# Swaps in a minibinder against a nucleotidyltransferase domain protein

The target was a polymerase beta nucleotidyltransferase domain-containing protein from Puniceicoccales.

Target sequence: MSFPKLSNFFEQQSDVCVAFLFGSRARGEAKASDWDFAVCFNGMPGSRLDDLARLERLRAALASVLSSREDCIDLVDLKRAPLNLCITVAEEGEILKGAETLELFRFYQRAWSLQEEFHFRKVNGL

Starting binder sequence: MESAKERLRREIREIWLKYPDDPEAMIDAFLSLFKSVPSEDIRELFKDPGFAYFFKLARHFMRRQ

Modelled complex:
Amino acid sequence: MSFPKLSNFFEQQSDVCVAFLFGSRARGEAKASDWDFAVCFNGMPGSRLDDLARLERLRAALASVLSSREDCIDLVDLKRAPLNLCITVAEEGEILKGAETLELFRFYQRAWSLQEEFHFRKVNGL
Amino acid sequence: MESAKERLRREIREIWLKYPDDPEAMIDAFLSLFKSVPSEDIRELFKDPGFAYFFKLARHFMRRQ
């Protein structure tokens, strides 16, 4: 399924190099019609506070574009996301920005590496 | 003695590790691996998450056709 409105929005966000839509709707949640987005920002990470401010600005802008409440928008920084969330995005995410970029390649490398670590731990009972 | 599953996992891991900054070379390496895998082992190849992630990545780079 295509989301041209969202792709266009993220193309205008010059500080975002990769963007995915992923969804908790696949988990069968009745009121989880939330929008779930995952992003990578360009360049070196700022302070933790600066990165959170970038996410908050994006959440507000996405809520406006989607005519949605901000509390219905979940937005994740992929460089700081928990392991299971990175794997979920890698397996289920729909690309909105960053096709054919090295940053996308690096994201899949990280997801693969995390998946390998999980398999190693499970096999060895760690 | 290494099983086909263990051998494929090792070869897939080696490809991911060898090309950290070159998606085109990694894609070429995976295509070569696919051609070299005996037909009886092909299903095992497609079960490996590393090969599955390669397909997702390659789809985003296949605009060259």

All structures and effects on binding described here were computed, not measured.

## K56L

K56, in the binder's fourth helix, lay against target E91 and Y108 and hydrogen-bonded to the E91 backbone. According to the prediction, the K56L mutant bound worse than the starting design, which remained the running best. No reliable complex emerged. Leucine cannot donate a side-chain hydrogen bond, and it probably suited the acidic surroundings less well than lysine.

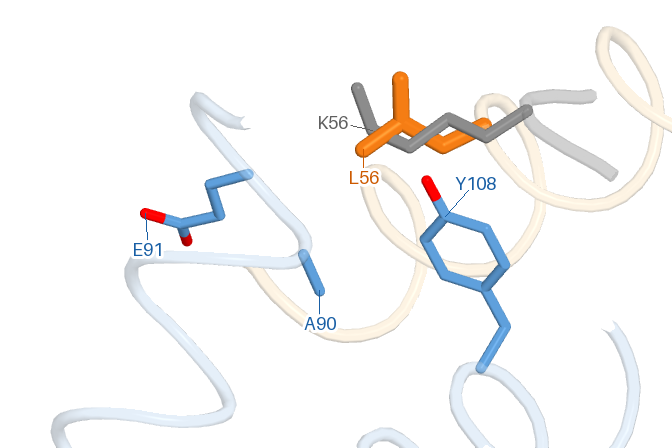
K56L beside target A90, E91 and Y108, with the old side chain gray, the new one orange and target residues blue. In every panel, a dashed line is a polar contact in that particular model; the text follows the consensus of the predictions, so the two can differ.

## P23L

P23, in the binder's second helix, rested on target F105. In the P23L mutant, the modelled interaction was weakened, and the swap was dropped. Its placement on the target was uncertain. Proline's compact ring may have fitted F105 better than leucine, or helped to shape the start of the helix.

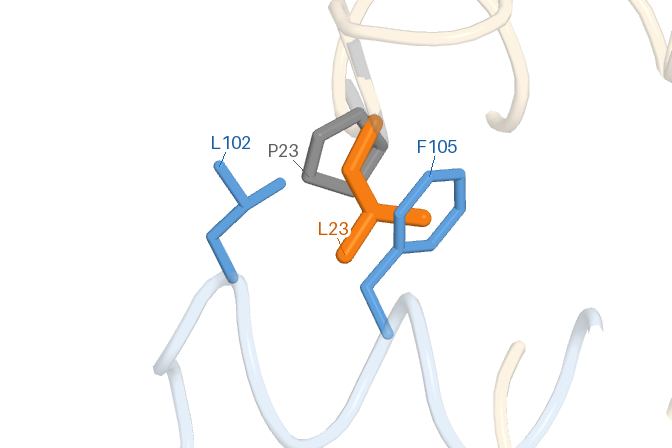
P23L near target L102 and F105, with the mutant laid onto the earlier design's pose.

## Y53I and L57F

In the binder's fourth helix, Y53 touched target A90, E91, A111, W112 and Q115, while L57 touched F105 and Y108. When introduced together, Y53I and L57F improved predicted binding, and the mutant became the running best.

I53 kept the tyrosine's partners and added target I87, while F57 retained F105 and Y108. Elsewhere, binder I12 and F54 met target W112 and P20 formed a backbone hydrogen bond to Q109, although binder L17 left W112 and K56 stopped packing against E91. A branched aliphatic group and an aromatic ring plausibly fitted this largely nonpolar surface better, but this mutant could not separate their contributions.

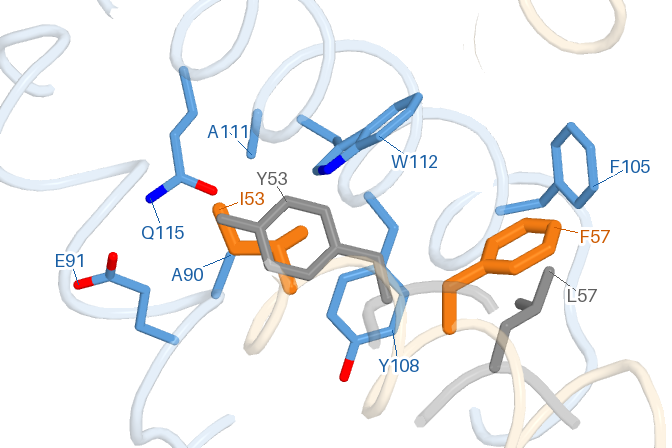
Y53I and L57F with target A90, E91, F105, Y108, A111, W112 and Q115.

## F61W

F61, in the binder's fourth helix, contacted target E100, L104, F105 and Y108. With F61W, the computed affinity fell, so phenylalanine stayed. The mutant could not be placed with confidence, perhaps because the larger indole ring did not fit among these neighbors.

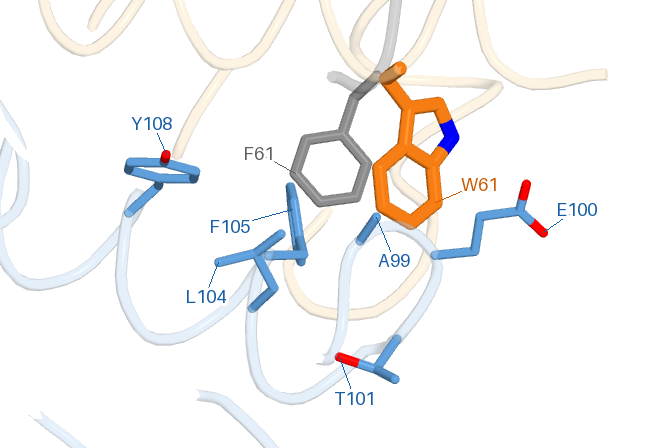
F61W among target E100, L104, F105 and Y108.

## W16M

W16, in the binder's first helix, lay against target Y108, Q109 and W112 and hydrogen-bonded to S113 and the Q109 backbone. After W16M, the complex was expected to form about as readily, and the running best was unchanged. M16 still touched Q109 and W112 but lost Y108 and the hydrogen bonds, while binder R9 gained packing against target E116. In this background, a flexible nonpolar side chain apparently covered enough of the site.

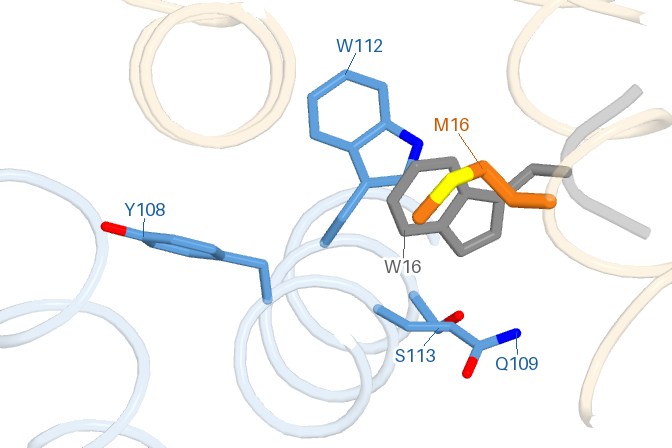
W16M beside target Y108, Q109, W112 and S113.

## I27Y

I27, in the binder's second helix, had no lasting contact with the target. The I27Y mutant was predicted to bind worse than the running best and was set aside. It gave no dependable binding arrangement. Interface contacts did not explain this, though tyrosine may have disturbed the binder's own packing.

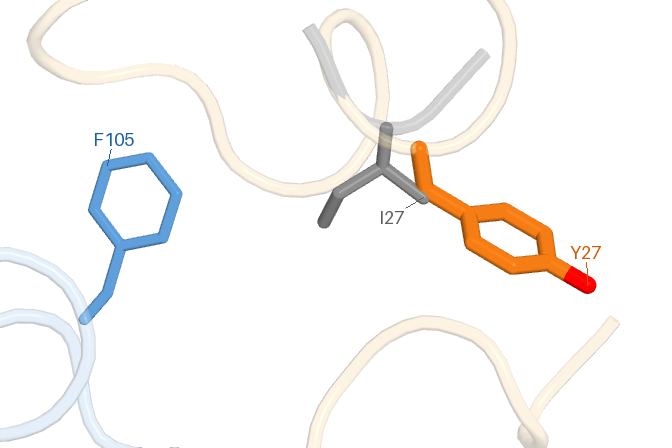
I27Y with target F105.

## I53F and F54A

Binder I53 touched target I87, A90, E91, A111, W112 and Q115, and its neighbor F54 touched W112. In the I53F/F54A mutant, the predicted interaction was roughly preserved, and neither swap was adopted.

F53 exchanged I87 for Y108, while A54 made no consistent contact. Among other shifts, binder L17 replaced I12 against target W112, and K56 lost a hydrogen bond to the G93 backbone. Position 53 could evidently hold a nonpolar ring, at least with a smaller neighbor, and gains may have offset losses.

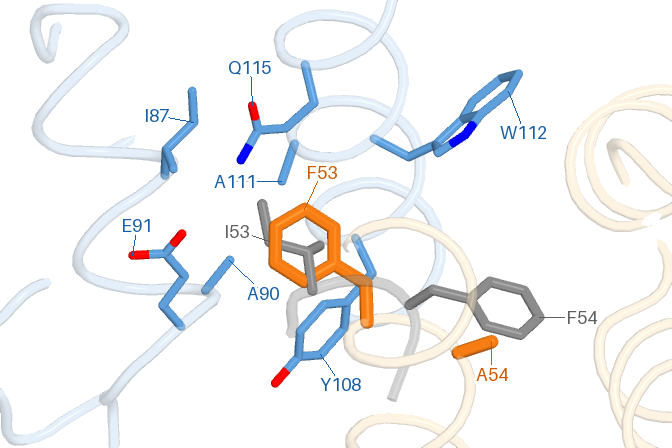
I53F and F54A near target I87, A90, E91, Y108, A111, W112 and Q115.

## H60A

H60, in the binder's fourth helix, pressed against target I95, L104 and Y108. Introducing H60A improved modelled binding, giving a new running best. A60 only grazed those residues and E100, while binder A52 gained contact with target E91. Removing a polar ring from a nonpolar patch may have let the helix settle more closely, and alanine also favors helical structure.

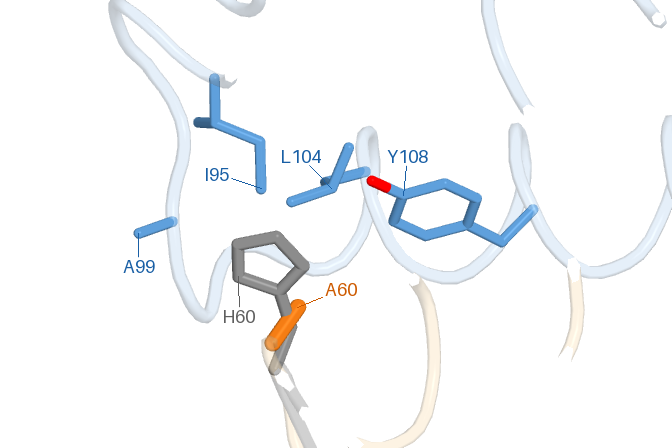
H60A facing target I95, A99, L104 and Y108.

## R9K

R9, in the binder's first helix, formed a salt bridge with target E116. With R9K, the predicted affinity stayed about where it was, and arginine was retained. K9 had no persistent target contact. Binder F51 gained target W112, while binder W16 lost its hydrogen bond to S113 and A52 left E91. The salt bridge therefore seemed dispensable in this background.

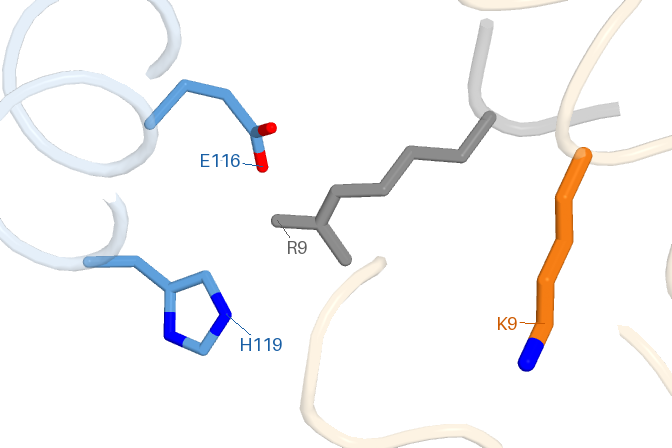
R9K near target E116 and H119.

## I53Y

Binder I53 still occupied the patch formed by target I87, A90, E91, A111, W112 and Q115. Once I53Y restored the original residue, the complex was predicted to form far less readily, so isoleucine stayed. No convincing complex was obtained.

This single swap showed that isoleucine was strongly preferred over tyrosine in the running best. Because the starting design had accommodated tyrosine, and phenylalanine had been tolerated alongside F54A, size alone was an unlikely cause. The hydroxyl group, or crowding in a helix now carrying both F54 and F57, may have been responsible.

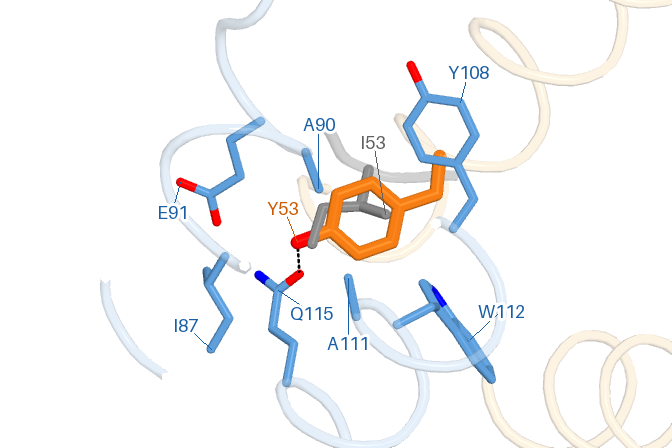
I53Y among target I87, A90, E91, Y108, A111, W112 and Q115.

## M26A

M26, in the binder's second helix, leaned on target F105. According to the prediction, the M26A mutant bound better, and it became the running best. A26 still touched F105, which binder W16 now reached as well, and binder R9 gained target W112. W16 traded its hydrogen bond to S113 for a backbone one to Q109, while binder P20 lost its bond to Q109. The shorter side chain probably made room around F105.

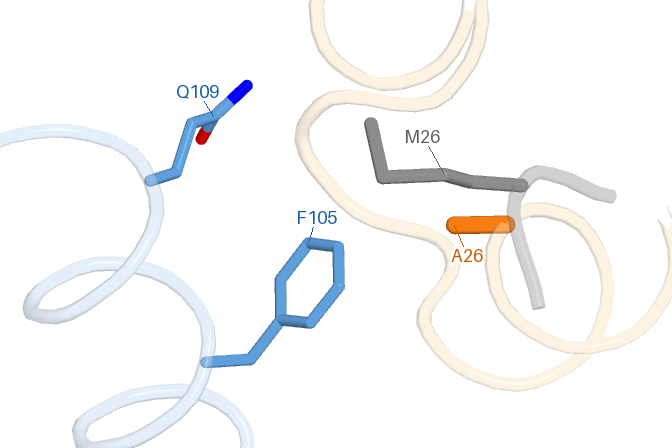
M26A beside target F105 and Q109.

## F51I and A60Q

F51, in a binder loop, contacted target W112, while A60 lightly brushed I95, E100, L104 and Y108. In the F51I/A60Q mutant, the computed interaction was greatly weakened, and both swaps were discarded. The binder found no well-defined position. Losing an aromatic partner for W112 or returning a larger polar group to position 60 could each have been responsible.

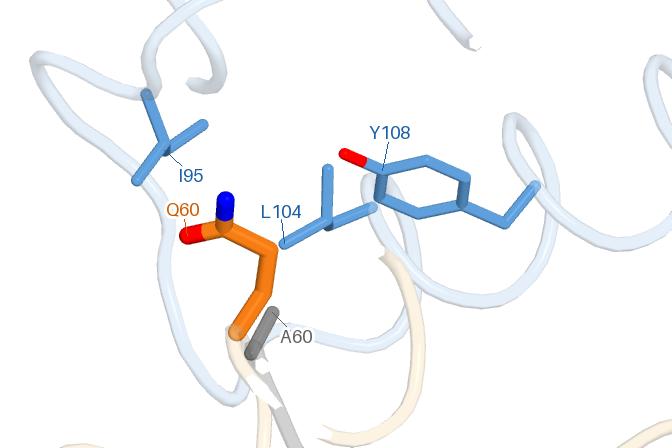
A60Q near target I95, L104 and Y108.

## R9K and D21G

Binder R9 now touched target W112 and H119 as well as pairing with E116, and D21, in a binder loop, formed a salt bridge with target R106. Together, R9K and D21G impaired predicted binding and were not kept.

K9 retained W112 and the E116 salt bridge but lost H119, whereas G21 only skimmed L102 and R106. Since R9K alone had been neutral earlier, the lost charge pair or added loop flexibility at position 21 was the likelier cause. The background had changed, however, so R9K could not be cleared.

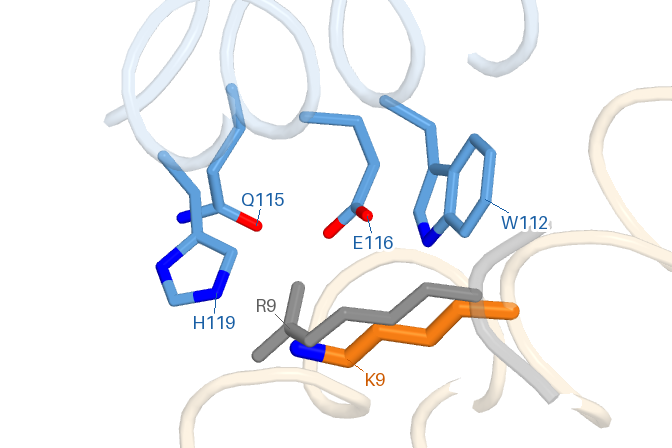
R9K with target W112, Q115, E116 and H119.

## F57D and A60S

Binder F57 sat against target F105 and Y108, and A60 made glancing contact with I95, E100, L104 and Y108. With F57D and A60S, the modelled affinity fell sharply, leaving the running best in place. No trustworthy arrangement was found. Placing a charged aspartate against aromatic rings was probably costly, though serine's share was unknown.

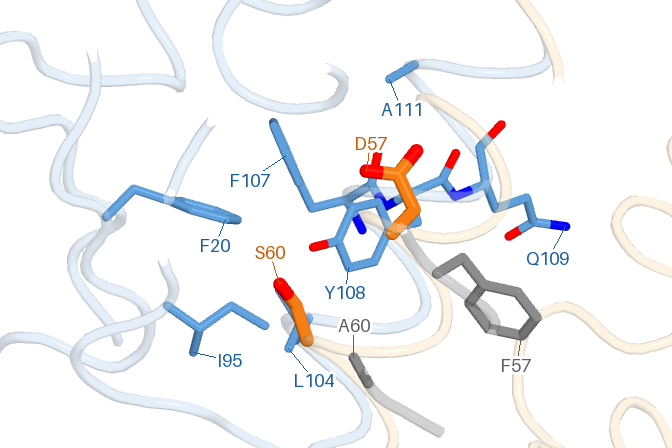
F57D and A60S near target I95, L104, F107 and Y108, with the mutant laid onto the earlier design's pose.

## L17E and F55Y

L17, in the binder's first helix, only just reached target Q109, and F55, in the fourth, had no regular target contact. After L17E and F55Y, the complex was expected to form more readily, and both swaps entered the running best. Neither new residue held a contact with the target, so the interface offered no explanation. More polar side chains may simply have suited these positions in the binder.

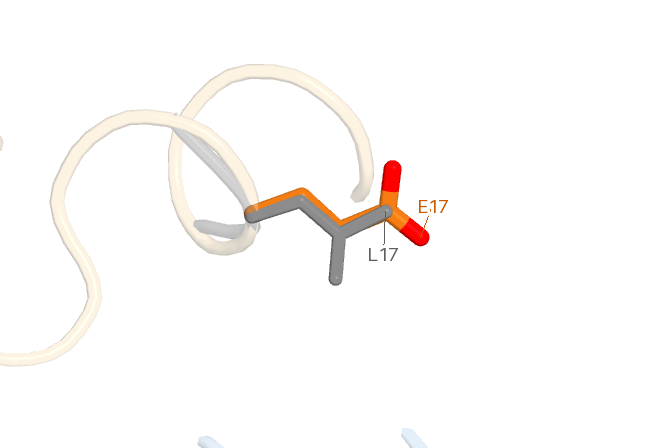
L17E, with no target residue close enough to be drawn.

## L8V

L8, in the binder's first helix, did not consistently touch the target. The L8V mutant was predicted to bind far worse than the running best and was rejected.

V8 also stayed clear of the target, but the interface shifted. Binder F51 and F54 left target W112, binder E6 lost a hydrogen bond to H119, and binder D48 approached the similarly charged E116. Binder R13 and P49 gained W112 and Q115, respectively. Valine, shorter and less suited to helices, may have altered the packing that positioned the contact residues.

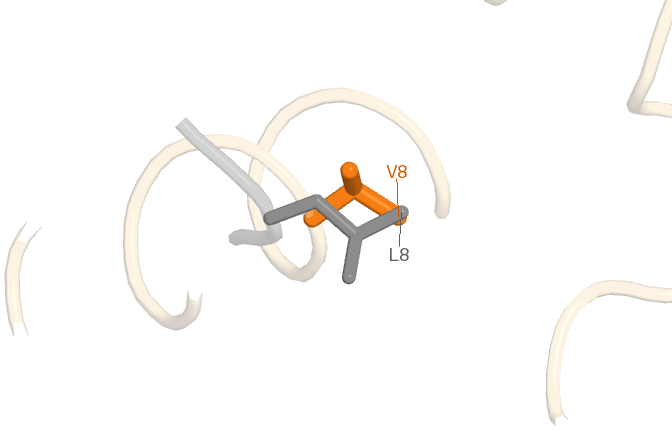
L8V, with no target residue near enough to be shown.

## W16M and I42L

Binder W16 now spanned target F105, Y108, Q109 and W112, while I42, in the third helix, had no sustained target contact. In the W16M/I42L mutant, the predicted interaction was much weaker, and neither swap was carried forward.

M16 touched only Q109, with a backbone hydrogen bond, L42 stayed off the target, and binder E6 lost its bond to H119. W16M had been tolerated when methionine still reached W112. Either tryptophan had since become more important or I42L had disturbed the fold, and both were possible.

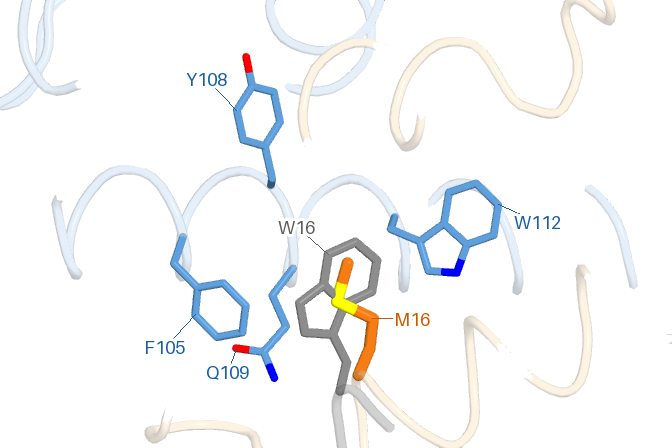
W16M beside target F105, Y108, Q109 and W112.

## E6Y and I53V

E6, in the binder's first helix, hydrogen-bonded to target H119, and binder I53 touched A90, E91, A111, W112 and Q115. When introduced together, E6Y and I53V severely impaired computed binding, so the running best stood. The mutant's position was unresolved. Valine may have underfilled the site, or tyrosine may have broken the link to H119.

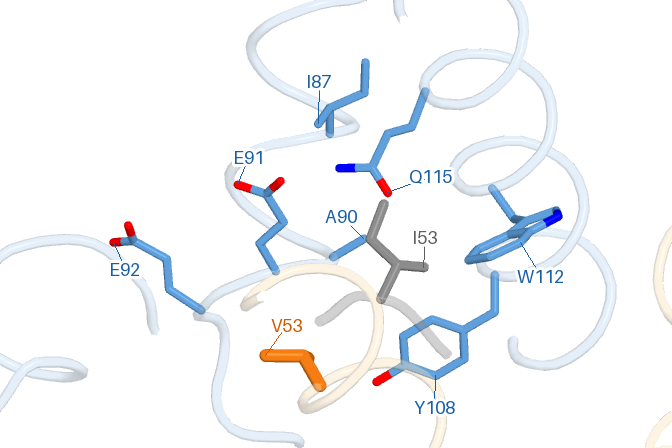
I53V near target I87, A90, E91, Y108, W112 and Q115, with the mutant laid onto the earlier design's pose.

## The final design

The best design overall carried L17E, M26A, Y53I, F55Y, L57F and H60A. It had a confidently modelled interface and was predicted to bind far better than the start.

Final binder sequence: MESAKERLRREIREIWEKYPDDPEAAIDAFLSLFKSVPSEDIRELFKDPGFAIFYKFARAFMRRQ

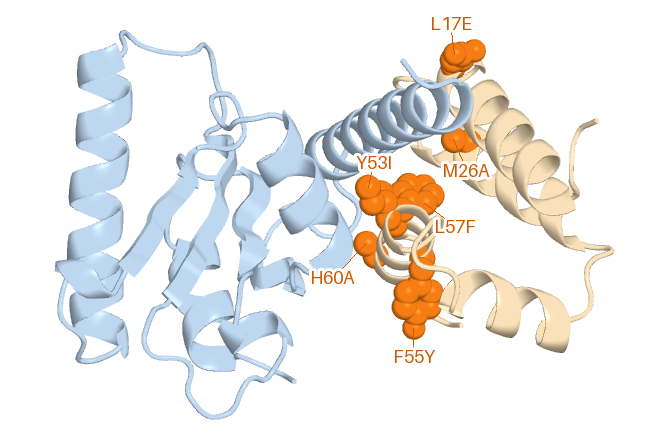
The whole final complex, with the target pale blue, the binder pale orange and side chains that differ from the start as orange spheres.

## What the predictions favored

The predictions favored nonpolar cover for the target's helical face around F105, Y108 and W112. Binder W16, F57 and F61 supplied aromatic rings against F105 and Y108, while I12, W16, F51, I53 and F54 surrounded W112. Isoleucine suited position 53, compact proline suited 23, and alanine did better than the original larger residues at 26 and 60.

Polar contacts bordered this core. Binder K56 paired with target E94 and the G93 backbone, D21 with R106, R9 with E116, and E6 with H119. The case for lysine at 56 was the clearest, whereas position 9 had tolerated lysine in one background.

The single swaps to avoid were leucine at 23 or 56, tryptophan at 61, and tyrosine at 53 in the improved helix. Paired swaps also cautioned, less conclusively, against a negative charge at 57, polar groups at 60 and removing the aspartate at 21. Away from the interface, the predictions favored keeping L8 and I27 and adopting E17 with Y55.